Target, endoribonuclease L-PSP from Pseudomonadota: MSIKRFNSNSRLSGAVTFGELVFLSGQVPGDSRDAAGQTAEVLAKIDGLLAEAGSDKDHLLSATIYLSDIGRDFAAMNEVWSQWLSPDMAPTRTTLQAQLARPEVLVEITVIATRR

Starting nanobody: QVQLQESGGGLVQPGGSLRLSCAASGFTVIDYLMSWVRQAPGEGREWVSSIRARGTFAYYADSVKGRFTIARDNVKNTLYLLMDSLKSDDTAVYYCARYDVETDKSSWGQGTQVTVSS

Predicted structure:
Amino acid sequence: MSIKRFNSNSRLSGAVTFGELVFLSGQVPGDSRDAAGQTAEVLAKIDGLLAEAGSDKDHLLSATIYLSDIGRDFAAMNEVWSQWLSPDMAPTRTTLQAQLARPEVLVEITVIATRR
Amino acid sequence: QVQLQESGGGLVQPGGSLRLSCAASGFTVIDYLMSWVRQAPGEGREWVSSIRARGTFAYYADSVKGRFTIARDNVKNTLYLLMDSLKSDDTAVYYCARYDVETDKSSWGQGTQVTVSS
Repeated sequence: MSIKRFNSNSRLSGAVTFGELVFLSGQVPGDSRDAAGQTAEVLAKIDGLLAEAGSDKDHLLSATIYLSDIGRDFAAMNEVWSQWLSPDMAPTRTTLQAQLARPEVLVEITVIATRR
Repeated sequence: QVQLQESGGGLVQPGGSLRLSCAASGFTVIDYLMSWVRQAPGEGREWVSSIRARGTFAYYADSVKGRFTIARDNVKNTLYLLMDSLKSDDTAVYYCARYDVETDKSSWGQGTQVTVSS
């Protein structure tokens, strides 16, 4: 099986495929100021990367969601996340608090998927 | 050049309805995550609703779910926010936004004022 890499630079690839598996780097938001808007932006990036790798949100296996302040932002993030998912297509999920790379970043999401 | 122009705001009584419009030029609205964001006096910006690129699937803040509907008209290249059952808490300037994944930036309009009398 070959490894294919998408959206790469000197430090990381946005997506990597190995056989049927698709791995995404953690996606961070654009310039939205609240967790719900940031989650929508992150999911737009995930949609694009999955499509380039021959996958989509209905082929997710696993998701990890990082929040800078889980007490404040879990509900707002989850509101958008839950609306994004198709019925009966939820992946495994871990949600946790972590210090993220920049203070304005409230949410970061990485996913593992399978190809269509 | 990317341009967004909101319109349709105004003064309305509680329980009333409005339709906001966002005319877009310099890009095609179907190709982007498009959003409505509002800012009440003395408050930060609050995300209201988004519609996914290349589809009709939409997201709503809990505070507006069931009352507001986001939609787009691909022929007119225009985004809409249909607001029903308006409350005084909905009083804000409403902005239309396009999110560009490549630049990691949103483009914004000038906003349109919605005032719901208490």

The site was a largely helical patch of the target, with small residues such as Gly37, Ala40 and Ala44 bordered by the charged Glu41, Lys45 and Asp47. It also took in a loop around Asp31 and a helical stretch carrying Val80, Gln83 and Trp84. The nanobody reached it with all three binding loops (CDRs) and part of its framework.

Every structure here was computed, and every verdict on binding came from a prediction about the interface, not a measurement. Each step modified the best design so far, the incumbent. Numbering runs sequentially along each chain and follows no antibody scheme.

## Step 1: Leu33Phe

With Leu33Phe, the nanobody ended up with weaker predicted binding. Leu33, in CDR1, had rested against the target's Ala40, Glu41 and Ala44, and the variant could not be placed reliably. A rigid ring may have been too bulky so close to the helix. Leucine stayed.

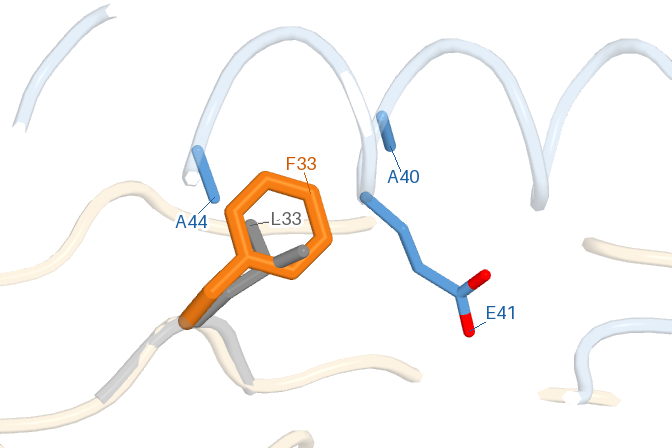
Leu33Phe overlaid on the earlier pose, with the old side chain gray, the new one orange, and target residues Ala40, Glu41 and Ala44 blue. Here and below, any dashes link polar atoms that lie close in one sampled model; the discussion ignores those that don't recur across predictions.

## Step 2: Val101Thr and Asp104Ser

Benchmarked against the incumbent, the variant with Val101Thr and Asp104Ser ranked far higher for predicted binding, and both CDR3 replacements were carried forward. Thr101 kept valine's packing against target Ala44 and Lys45. Asp104 had formed a salt bridge with that lysine, whereas Ser104 hydrogen-bonded to both the lysine and the backbone of target Pro29.

Elsewhere, the binder's Tyr99 gained a hydrogen bond to the backbone of target Gly30, and its Phe57 shifted from target Gln83 and Trp84 to target Lys57. A small hydroxyl that can both donate and accept hydrogen bonds may have suited this spot better than a carboxylate, though neither replacement was tested alone.

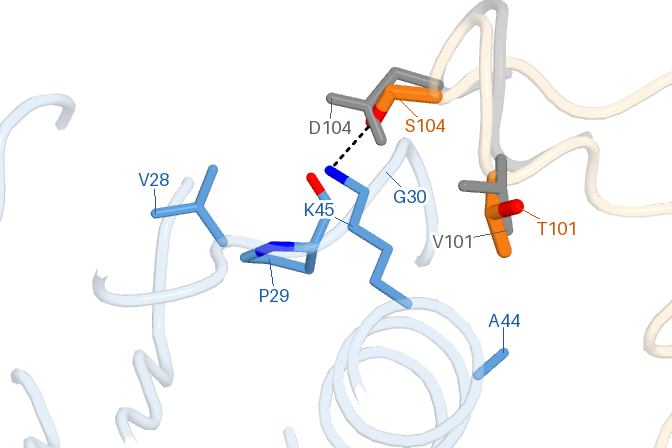
Val101Thr and Asp104Ser with target Pro29, Gly30, Ala44 and Lys45.

## Step 3: Phe57Ile

With Phe57Ile in place, the binder was predicted to underperform the incumbent by a wide margin. The CDR2 phenylalanine had leaned on the target's Lys57, and no dependable pose emerged with isoleucine. This design apparently relied on the ring, which was retained.

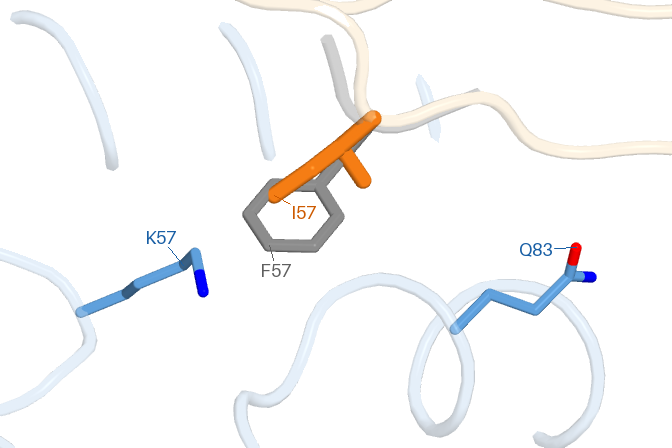
Phe57Ile overlaid on the earlier pose, near target Lys57 and Gln83.

## Step 4: Arg52Tyr and Ser106Gly

The prediction was that Arg52Tyr and Ser106Gly greatly weakened binding. Arg52, in CDR2, had formed a salt bridge with target Asp47 while lying against the like-charged Lys57. Ser106, in CDR3, had hydrogen-bonded to target Asp31. The variant had no trustworthy pose and was dropped. Losing either the charge or the hydroxyl could have been responsible.

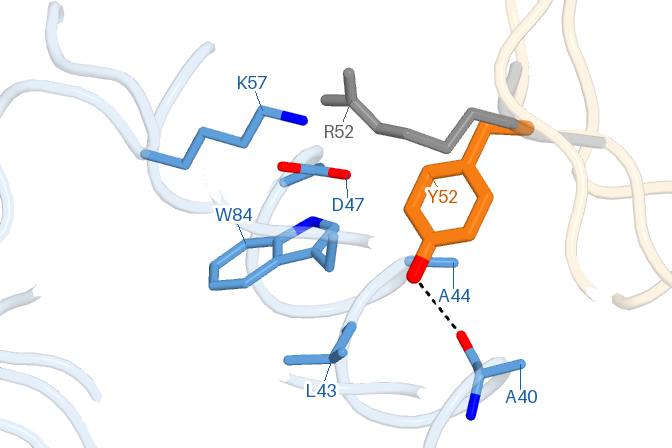
Arg52Tyr with target Ala44, Asp47, Lys57 and Trp84.

## Step 5: Arg52His and Phe57Tyr

As for Arg52His with Phe57Tyr, modelled binding ended up worse. His52 traded arginine's salt bridge to target Asp47 for a hydrogen bond and settled against Ala44 and Trp84. Tyr57 kept the contact with target Lys57 and added Trp84. The extra packing may not have repaid the lost charge pair, but the two effects could not be separated. Neither replacement was kept.

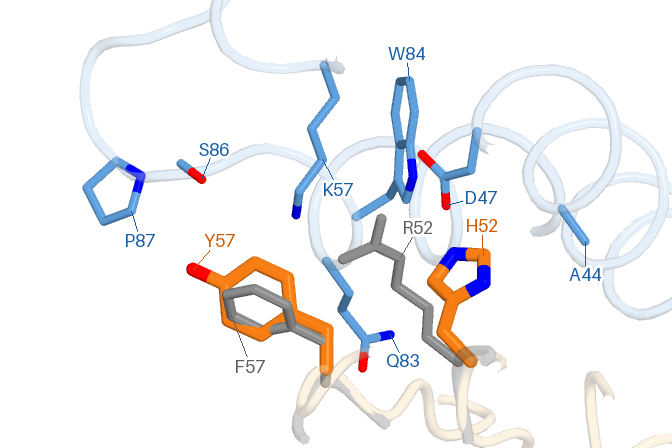
Arg52His and Phe57Tyr with target Ala44, Asp47, Lys57 and Trp84.

## Step 6: Ser50Leu and Ser106Gln

Against the incumbent, the variant with Ser50Leu and Ser106Gln ranked far lower for predicted binding and was set aside. Ser50, in CDR2, had only grazed target Ala40, while Ser106 had bonded to target Asp31. With both enlarged, the binder's placement became uncertain. Leucine might have crowded the helix, or glutamine might have overshot the aspartate.

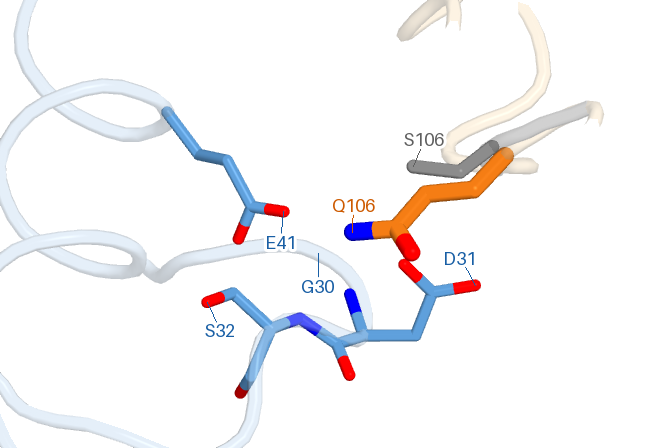
Ser106Gln overlaid on the earlier pose, near target Gly30, Asp31, Ser32 and Glu41.

## Step 7: Arg52Ser and Ser106Arg

Carrying Arg52Ser and Ser106Arg, the binder fell far short of the incumbent in computed binding. Serine could not reproduce the salt bridge to target Asp47. Arginine at 106 complemented target Asp31 in charge but may have been too long for serine's place. No convincing complex was available to distinguish these explanations, and the incumbent stood.

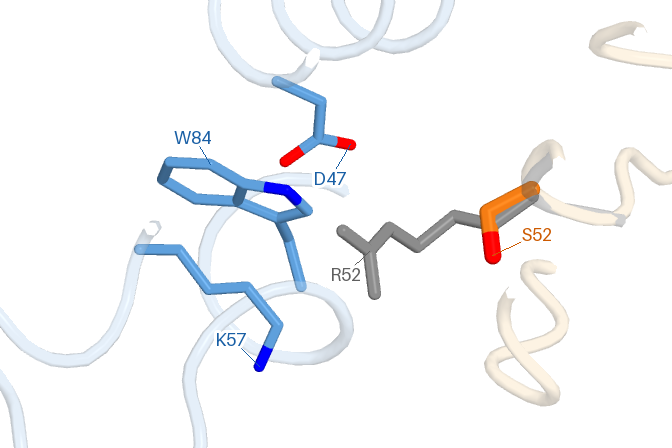
Arg52Ser overlaid on the earlier pose, near target Asp47, Lys57 and Trp84.

## Step 8: Tyr99Glu

Tyr99Glu was predicted to weaken binding sharply. This CDR3 tyrosine had lain across target Gly30, Glu41 and Lys45, with a hydrogen bond to the Gly30 backbone. The glutamate variant lacked a reliable pose and was discarded. It probably suffered from losing the broad ring, and perhaps from repulsion by target Glu41.

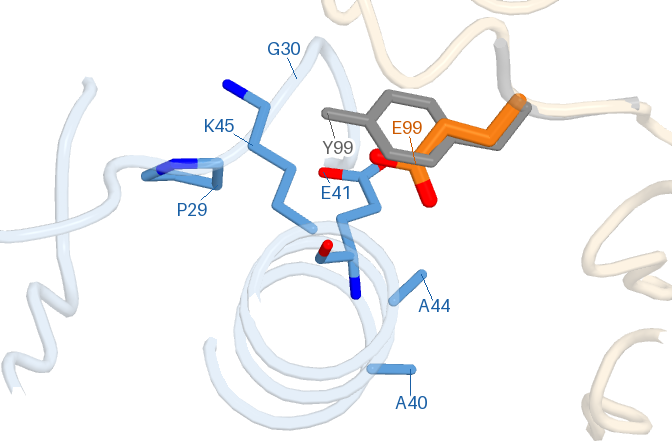
Tyr99Glu overlaid on the earlier pose, near target Gly30, Glu41 and Lys45.

## Step 9: Tyr59Ser

Tyr59Ser left the nanobody with much poorer predicted binding. Tyr59, in CDR2, had spanned target Ala40, Val80, Gln83 and Trp84, linking two helical stretches. Serine was presumably too small to cover that largely nonpolar surface, and the variant's position was unresolved. Tyrosine stayed.

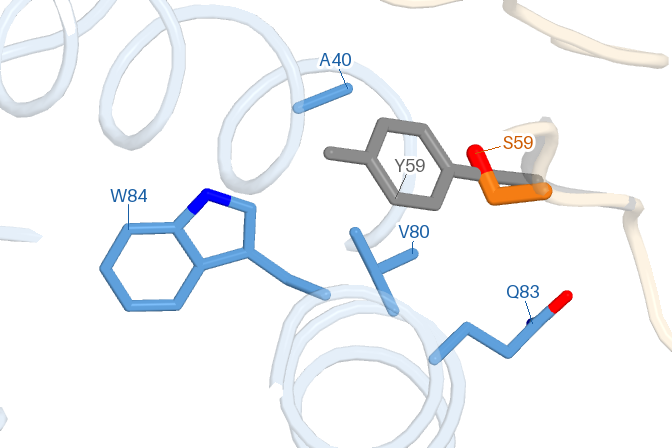
Tyr59Ser overlaid on the earlier pose, near target Ala40, Val80, Gln83 and Trp84.

## Step 10: Tyr99Lys

Compared with the incumbent, Tyr99Lys ranked far lower for modelled binding and was rejected. The ring that had covered target Gly30, Glu41 and Lys45 was gone again, as was any dependable pose. Since both charges had fared badly here, flat aromatic packing seemed to matter more than pairing with either charged neighbor.

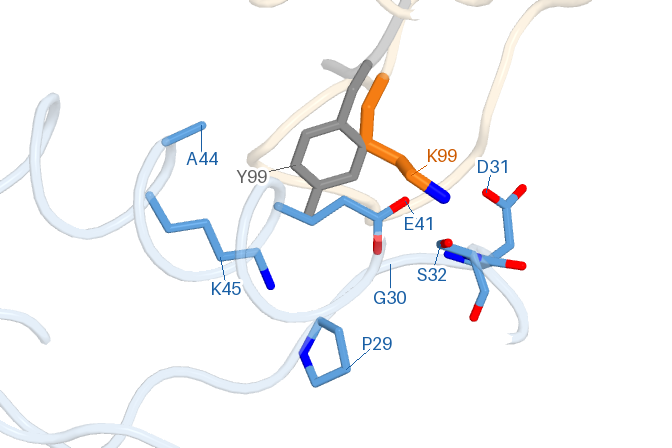
Tyr99Lys overlaid on the earlier pose, near target Gly30, Asp31, Glu41 and Lys45.

## Step 11: Glu102Lys

With Glu102Lys in place, the binder outperformed the incumbent in predicted binding and succeeded it. Glu102, in CDR3, had made no lasting contact, whereas lysine formed a salt bridge with target Glu52. Reversing the charge likely turned an idle, possibly repelled side chain into an extra anchor.

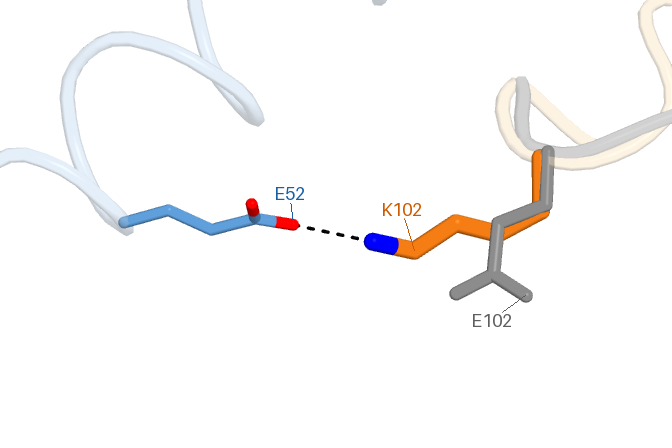
Glu102Lys with target Glu52.

## Step 12: Ser104Thr

The computed verdict was that Ser104Thr weakened binding. Ser104 had hydrogen-bonded to target Lys45, but threonine merely brushed Gly30, Asp31 and Lys45. Its extra methyl group may have kept the hydroxyl from lining up, and serine was retained.

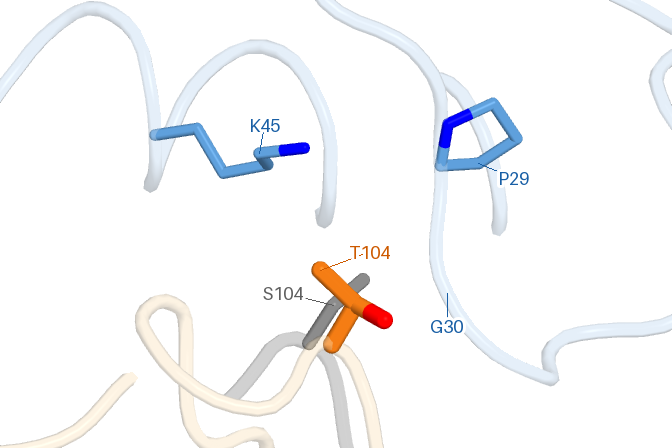
Ser104Thr with target Pro29, Gly30 and Lys45.

## Step 13: Ser106Gly

As for Ser106Gly alone, predicted binding ended up far worse, so the incumbent held. In this design Ser106 had made a backbone hydrogen bond to target Asp31, and the variant could not be positioned with confidence. Glycine can make backbone bonds too, so that contact did not fully explain the loss. Added flexibility may have unsettled CDR3, here and in step 4.

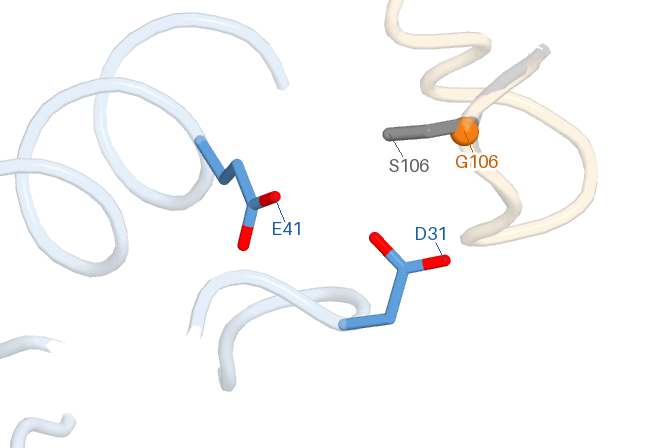
Ser106Gly overlaid on the earlier pose, near target Asp31 and Glu41.

## Step 14: Phe57Ile

Benchmarked against the current incumbent, Phe57Ile ranked higher for predicted binding and was adopted. Phenylalanine had touched target Lys57 and Trp84, while isoleucine touched only Trp84. The binder's Trp47 also lost its contact with target Val80, and its Tyr60 lost a backbone hydrogen bond to target Gln83.

These losses did not explain the gain. The same replacement had done very badly in step 3, and the only sequence difference was Lys102. Perhaps that added anchor let the binder accommodate a different fit at CDR2.

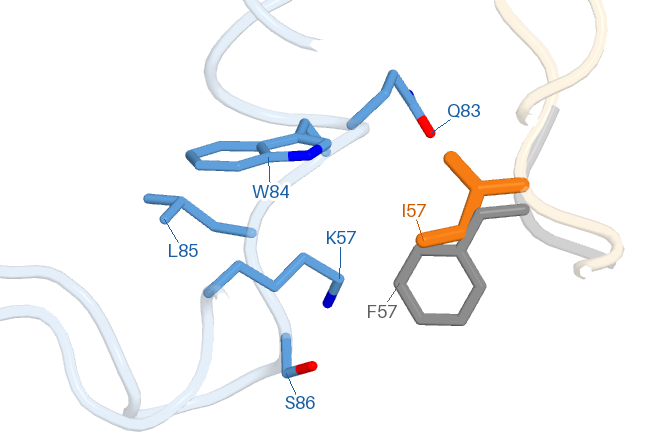
Phe57Ile with target Lys57, Gln83 and Trp84.

## Step 15: Tyr99Phe and Ser106Asn

With Tyr99Phe and Ser106Asn, the binder was predicted to outperform the incumbent, and both were carried forward. Phe99 preserved tyrosine's packing against target Gly30, Glu41, Ala44 and Lys45, suggesting that the hydroxyl was dispensable. Where Ser106 had offered a backbone bond to target Asp31, Asn106 nestled against that residue and hydrogen-bonded to both it and Glu41. The amide was a plausible source of the gain, although the paired change left the credit unassigned.

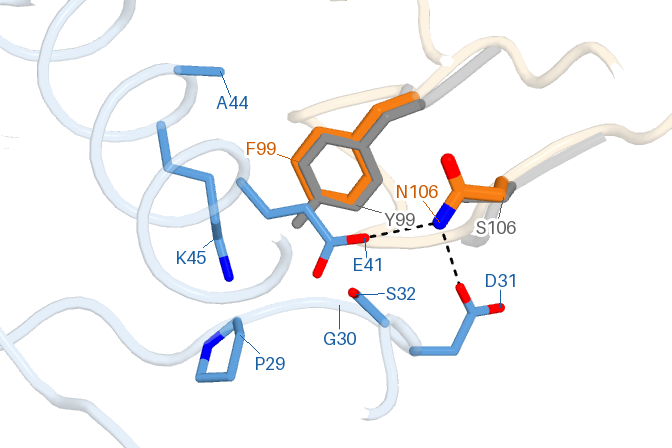
Tyr99Phe and Ser106Asn with target Gly30, Asp31, Glu41, Ala44 and Lys45.

## Step 16: Ser104Val

Ser104Val weakened predicted binding and was not kept. Serine had hydrogen-bonded to target Lys45 and the Pro29 backbone, whereas valine only rested against Lys45. Together with the threonine result, this suggested a preference for a hydroxyl on an unbranched side chain.

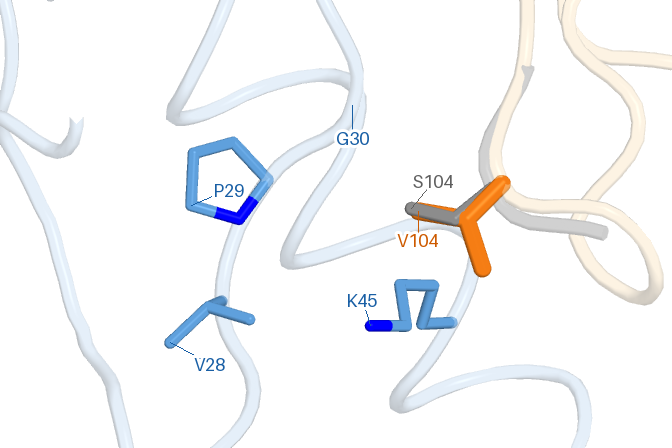
Ser104Val with target Val28, Pro29, Gly30 and Lys45.

## What the predictions favored

The best design came from step 15: QVQLQESGGGLVQPGGSLRLSCAASGFTVIDYLMSWVRQAPGEGREWVSSIRARGTIAYYADSVKGRFTIARDNVKNTLYLLMDSLKSDDTAVYYCARFDTKTSKNSWGQGTQVTVSS

It ranked far above the start for predicted binding and had a confidently modelled interface. It carried Phe57Ile, Tyr99Phe, Val101Thr, Glu102Lys, Asp104Ser and Ser106Asn.

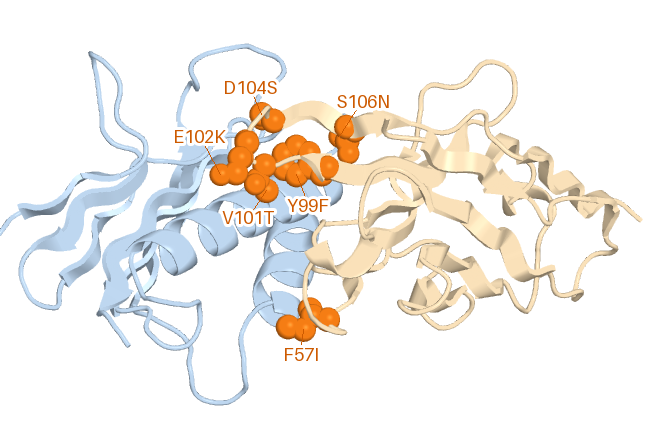
The final complex, with the target pale blue, the binder pale orange and side chains that differ from the start as orange spheres.

The predictions favored a binder with aromatic rings at 59 and 99, the first against target Val80 and Trp84, the second across Gly30, Glu41 and Lys45. The binder's Leu33, Thr101 and unvaried Trp47 covered the alanine-rich helix. Around this core, the preferred polar partners were Arg52 for target Asp47, Lys102 for target Glu52, Ser104 for target Pro29 and Lys45, and Asn106 for target Asp31 and Glu41. The evidence for Arg52, Thr101 and Asn106 came only from paired replacements.

The changes to avoid were a bulky ring at 33, loss of the ring at 59 or 99, threonine or valine at 104, and glycine at 106. Isoleucine at 57 was favored only once Lys102 was present, so that choice depended on the rest of the binder.